Side-chain choices for a nanobody against a bacterial transcriptional regulator

How can a binder cover nonpolar patches without stranding the charged and polar groups around them? That is the problem posed by this site on a bacterial transcriptional regulator, where helices, strands and loops mix leucine, valine and proline with glutamate, glutamine and arginine.

Target sequence: MTRKPEPEVAPRPLTPVELELMHIVWRLGEVSVADVLAALPPERALAYTSVSTVLRILEQKGVVHSRKQGRGHLYSAVLPRDAYEAQSVRHLVETVFDGAPSALVARLVEAVPLSASDVDQLRKLLDAKGRKP

Starting nanobody: EVQLVESGGGLVQPGGSLRLSCAASGFTFSNAAMGWFRQAPGQEREFVALISRSDDKTDYEDSAKGRFTISRDNAKNTVYLQMNSLKPEDTGVYFCAAYNLRPNTVGISKYWGQGTQVTVSS

All structures and binding outcomes here come from computation rather than measurement. Numbering is sequential along each chain, with no antibody scheme. Every change is made to the baseline, the best nanobody so far.

1. Problem: In the binder's CDR3 loop, V106 rests against target P13, Y84, Q87 and S88, while S109 grazes target E8. Is V106P/S109E a good or bad idea for binding? Solution: A good idea; predicted affinity rises sharply, and both changes enter the baseline. P106 meets target Y84, Q87, S88 and H91, and E109 brushes target P11. Proline may stiffen the loop while preserving nonpolar contact, but either change could be responsible.

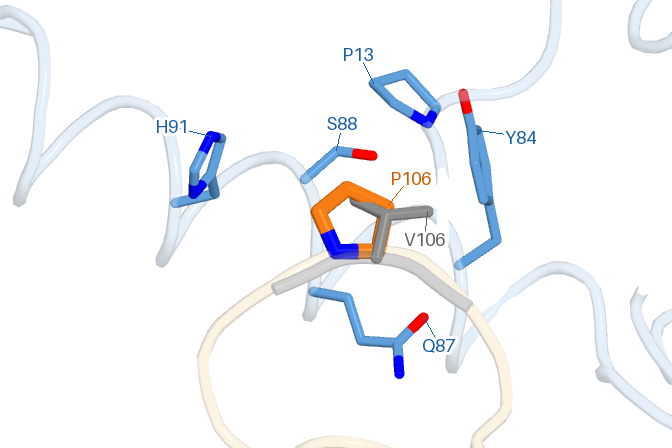
V106P beside target P13, Y84, Q87, S88 and H91, with the old side chain gray, the new one orange and target residues blue. The close-ups each come from a single predicted structure, whose polar contacts are dashed; the text counts only contacts that most of the models share.

2. Problem: CDR3 residue T105 makes a backbone hydrogen bond to target Q87 and lies against H91. Is T105D an upgrade over the baseline? Solution: No, it is a large predicted downgrade, with no reliable bound pose. Aspartate probably brings a charge that is costly to strip of water against this helix.

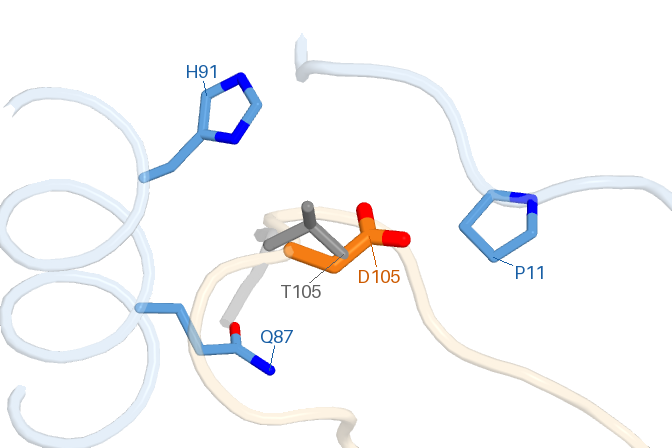
T105D overlaid on the baseline pose, near target P11, Q87 and H91.

3. Problem: Binder T105 and G107 both form backbone hydrogen bonds to target Q87, and T105 also contacts H91. Does T105V/G107Y outperform the baseline? Solution: No, it is predicted to underperform badly, and its placement is uncertain. Valine removes a hydroxyl, and tyrosine may crowd the backbone's approach to Q87, but their effects cannot be separated.

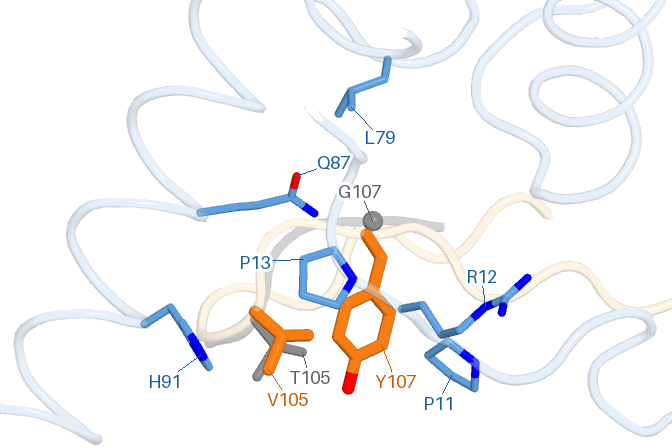
T105V/G107Y with target P11, R12, P13, L79, Q87 and H91.

4. Problem: L50 in CDR2 touches target H65, and I108 in CDR3 sits against target G62 and L79. L50Q/I108Y: good idea or bad? Solution: Bad; predicted binding drops steeply, and no convincing complex forms. Glutamine makes a nonpolar contact polar, while tyrosine may be too bulky for isoleucine's place. Either could account for the loss.

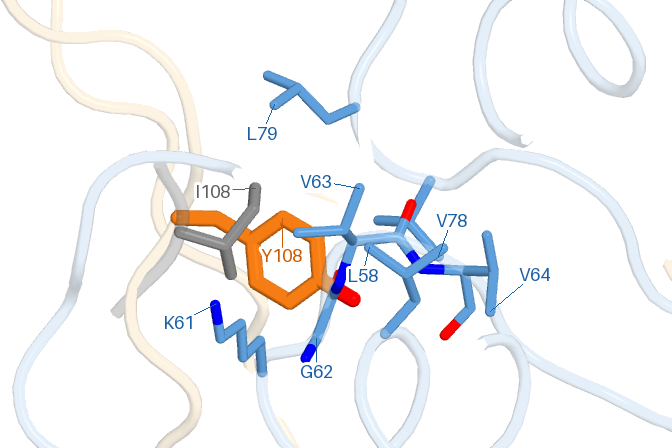
I108Y superimposed on the baseline pose, among target residues including G62, V63, V78 and L79.

5. Problem: Binder L50 leans on target H65, while N104 in CDR3 only skims target Q87, R90 and H91. Is L50N/N104Q an upgrade? Solution: No, it is a severe computed downgrade, without a dependable pose. Both candidates with an amide at position 50 fare poorly, suggesting a nonpolar preference, although each carries a second change.

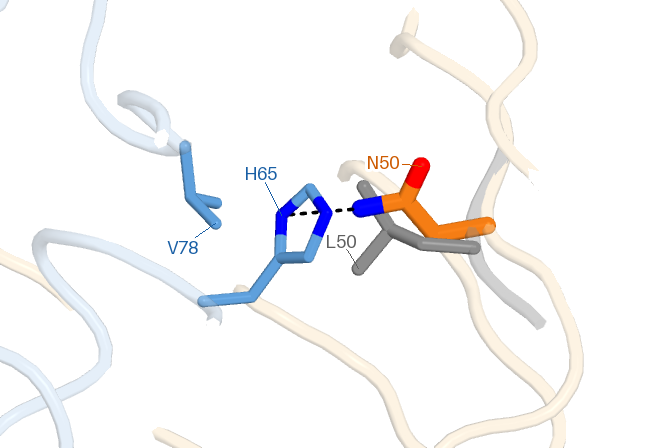
L50N beside target H65 and V78.

6. Problem: R102 in CDR3 contacts target P11 and makes a backbone hydrogen bond to Q87. Does R102E outperform the baseline? Solution: No, it falls far short in predicted binding and cannot be placed with confidence. The reversed charge may be repelled by target E8, which forms a salt bridge with R102 in the starting design.

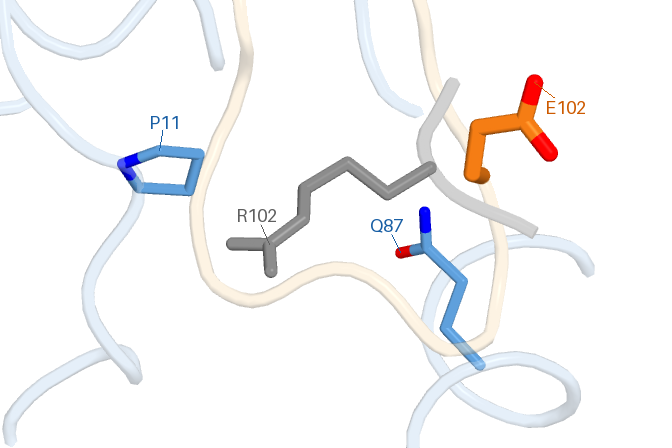
R102E laid onto the baseline pose, with target P11 and Q87.

7. Problem: In CDR3, Y99 covers target G62 and V78, and E109 lightly touches target P11. Is Y99G/E109D a good or bad idea? Solution: A bad idea; expected binding falls greatly, leaving the pose unresolved. Losing the aromatic ring seems more disruptive than shortening a peripheral acid, though this pair cannot establish that.

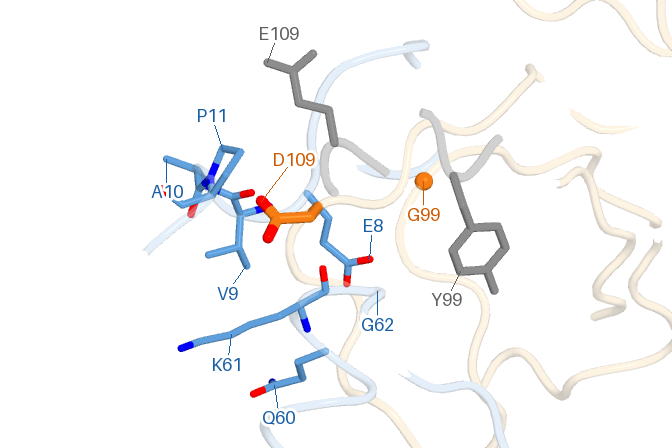
Y99G/E109D overlaid on the baseline pose, near target residues including E8, P11, K61 and G62.

8. Problem: Binder R102 engages target P11 and Q87, while P106 nestles against target Y84, Q87, S88 and H91. Is R102H/P106E an upgrade? Solution: No, the prediction is a major downgrade, with no trustworthy contacts to inspect. Histidine lacks arginine's reach and most of its charge, and glutamate puts an acid into a packed position. Both plausibly hurt.

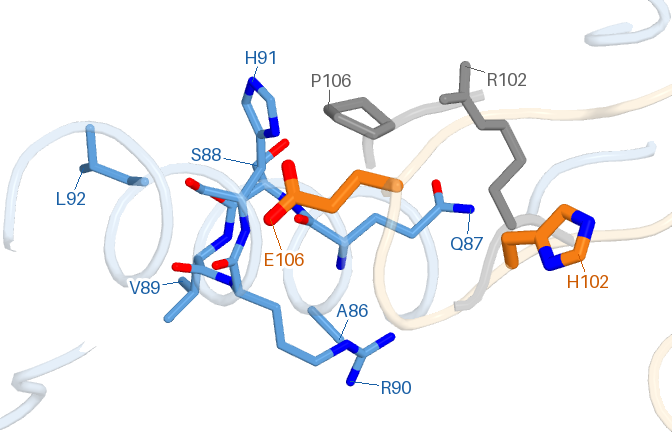
R102H/P106E superimposed on the baseline pose, along target A86 through L92.

9. Problem: The ring of binder P106 lies on the target helix at Y84, Q87, S88 and H91. Does P106G outperform the baseline? Solution: No, it underperforms by a wide computed margin and has no settled pose. Glycine removes contact surface and frees the backbone, so lost packing and added flexibility are both likely costs.

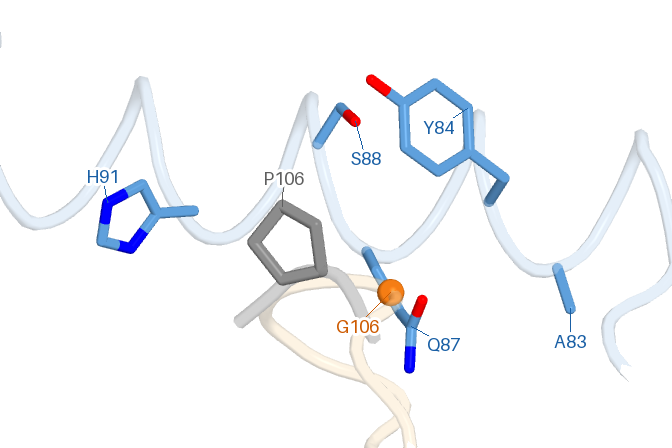
P106G laid onto the baseline pose, with target A83, Y84, Q87, S88 and H91.

10. Problem: Binder Y99 contacts target G62 and V78, and T105 contacts target Q87 and H91. Y99E/T105Y: good idea or bad? Solution: Bad; modelled binding plunges, and no clear arrangement emerges. Glutamate may suit the nonpolar V78 poorly, and tyrosine may overfill threonine's space, but neither is tested alone.

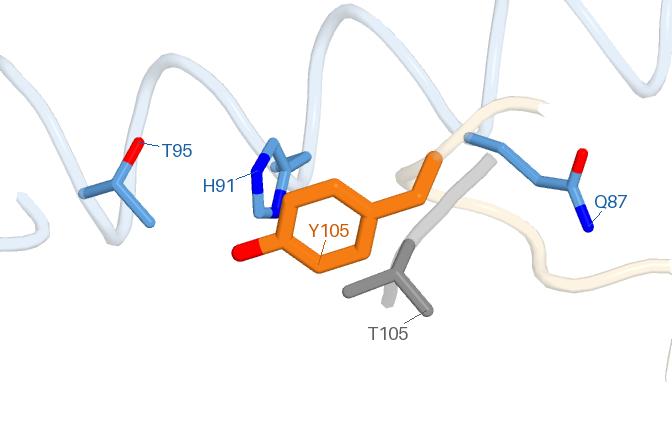
T105Y overlaid on the baseline pose, beside target Q87, H91 and T95.

11. Problem: Binder P106 presents an uncharged ring to target Y84, Q87, S88 and H91. Is P106D an upgrade? Solution: No, it is a steep predicted downgrade, and the bound geometry is uncertain. Aspartate is similar in size to proline, so its charge or its looser backbone is the likelier trouble.

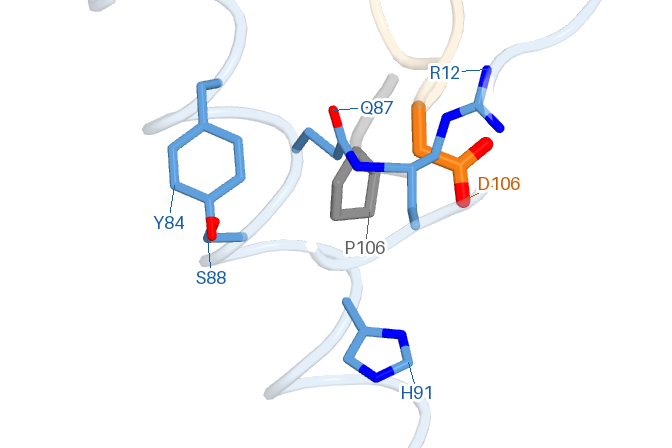
P106D with target R12, Y84, Q87, S88 and H91.

12. Problem: K110 in CDR3 donates a hydrogen bond to the backbone of target E59. Does K110L outperform the baseline? Solution: Yes, it is predicted to outperform, and it becomes the baseline. L110 packs against target V9 and forms backbone-to-backbone hydrogen bonds with E8 and V9. Binder W112 gains contact with target E8, and binder L101 shifts from target A83 to L79. Binder P106 gains a backbone bond with target R12 but leaves S88, while binder P103 loses its backbone bond to target R90. Leucine probably gives V9 a nonpolar partner, helping the target's N-terminal loop settle along CDR3.

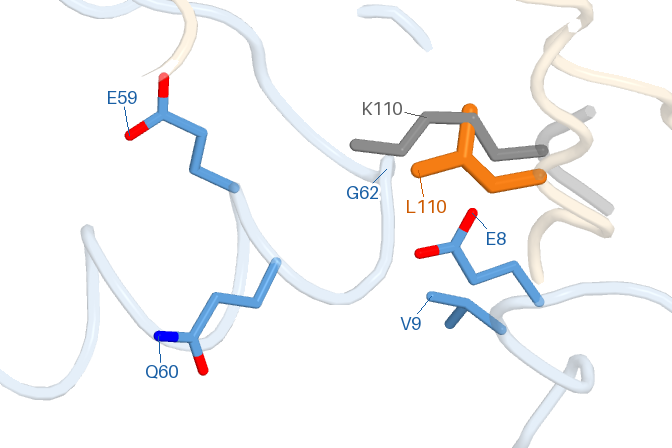
K110L with target E8, V9, E59, Q60 and G62.

13. Problem: Binder I108 fits against target G62 and L79. Is I108F a good or bad idea? Solution: A bad idea; predicted affinity falls heavily, with no credible pose. Phenylalanine is also nonpolar, so shape is the probable issue: a broad, flat ring may not fit where a branched chain does.

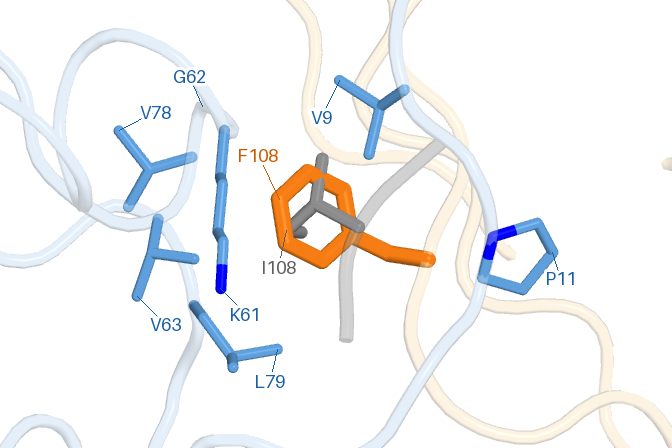
I108F among target residues including V9, P11, G62 and L79.

14. Problem: Binder I108 touches target G62 and L79, while Y111 in CDR3 rests on target E6 and P7. Is I108T/Y111D an upgrade? Solution: No, it is a large modelled downgrade, and its placement is unreliable. Threonine offers less nonpolar surface, and aspartate replaces a ring with negative charge near the acidic E6. Either may loosen the interface.

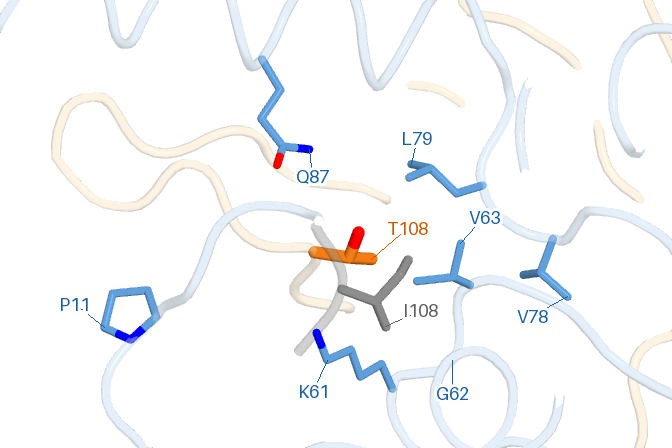
I108T among target residues including P11, G62, L79 and Q87.

15. Problem: P103 in CDR3 grazes target A86, Q87 and R90. Binder P106 contacts target P13, Y84, Q87 and H91 and shares a backbone hydrogen bond with R12. Does P103E/P106V outperform the baseline? Solution: No, it is predicted to underperform. E103 only brushes target R90, forming no salt bridge. V106 meets target Y84, Q87 and S88 but lacks the R12, P13 and H91 contacts. Binder T105 loses its bond to target Q87, E109 leaves target P11, and L101 moves from target L79 back to A83. Removing two prolines may relax the loop's shape, though neither change is isolated.

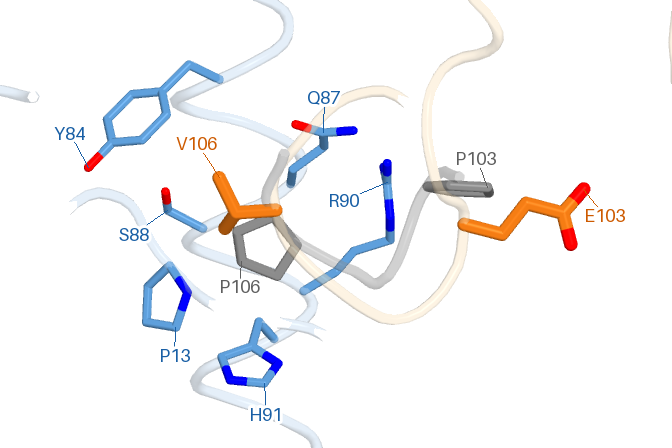
P103E/P106V with target P13, Y84, Q87, S88, R90 and H91.

16. Problem: D59 in CDR2 touches and hydrogen-bonds to target H65 and forms a salt bridge with R67, close to the like-charged E30. Binder Y99 lies over target G62 and V78. D59G/Y99M: good idea or bad? Solution: Bad; computed binding drops sharply, with no well-defined complex. Any relief from E30 repulsion appears outweighed by losing the polar contacts, the aromatic ring, or both.

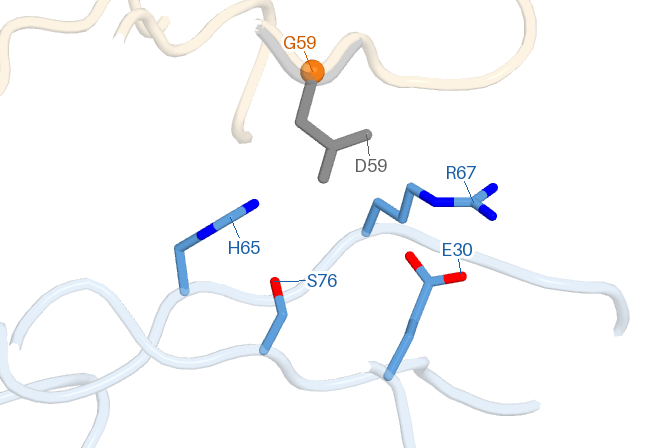
D59G superimposed on the baseline pose, near target E30, H65, R67 and S76.

The best design is candidate 12, carrying V106P/S109E/K110L. Its predicted binding is far better than that of the starting nanobody, and its interface is modelled with moderate confidence.

Final sequence: EVQLVESGGGLVQPGGSLRLSCAASGFTFSNAAMGWFRQAPGQEREFVALISRSDDKTDYEDSAKGRFTISRDNAKNTVYLQMNSLKPEDTGVYFCAAYNLRPNTPGIELYWGQGTQVTVSS

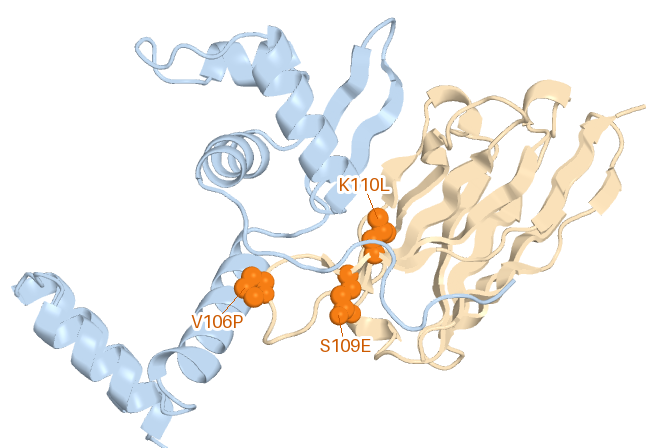
The whole final complex, with the target pale blue, the binder pale orange and side chains that differ from the start as orange spheres.

Against this target, the predictions favor an interface carried mainly by CDR3. Single changes give the clearest guidance: rigid, nonpolar proline at binder position 106 against the helix bearing target Y84 and Q87, branched isoleucine at 108 against target G62 and L79, and leucine at 110 beside target V9. They also favor arginine at 102 and small, neutral threonine at 105 over acids, with both residues making backbone hydrogen bonds to target Q87.

Paired changes argue more tentatively for keeping the binder's aromatic Y99 and Y111, tiny G107, nonpolar L50, and acidic D59 facing target H65 and R67. The predictions disfavor negative charge at binder positions 102, 105 and 106, glycine at 106, and an aromatic ring at 108.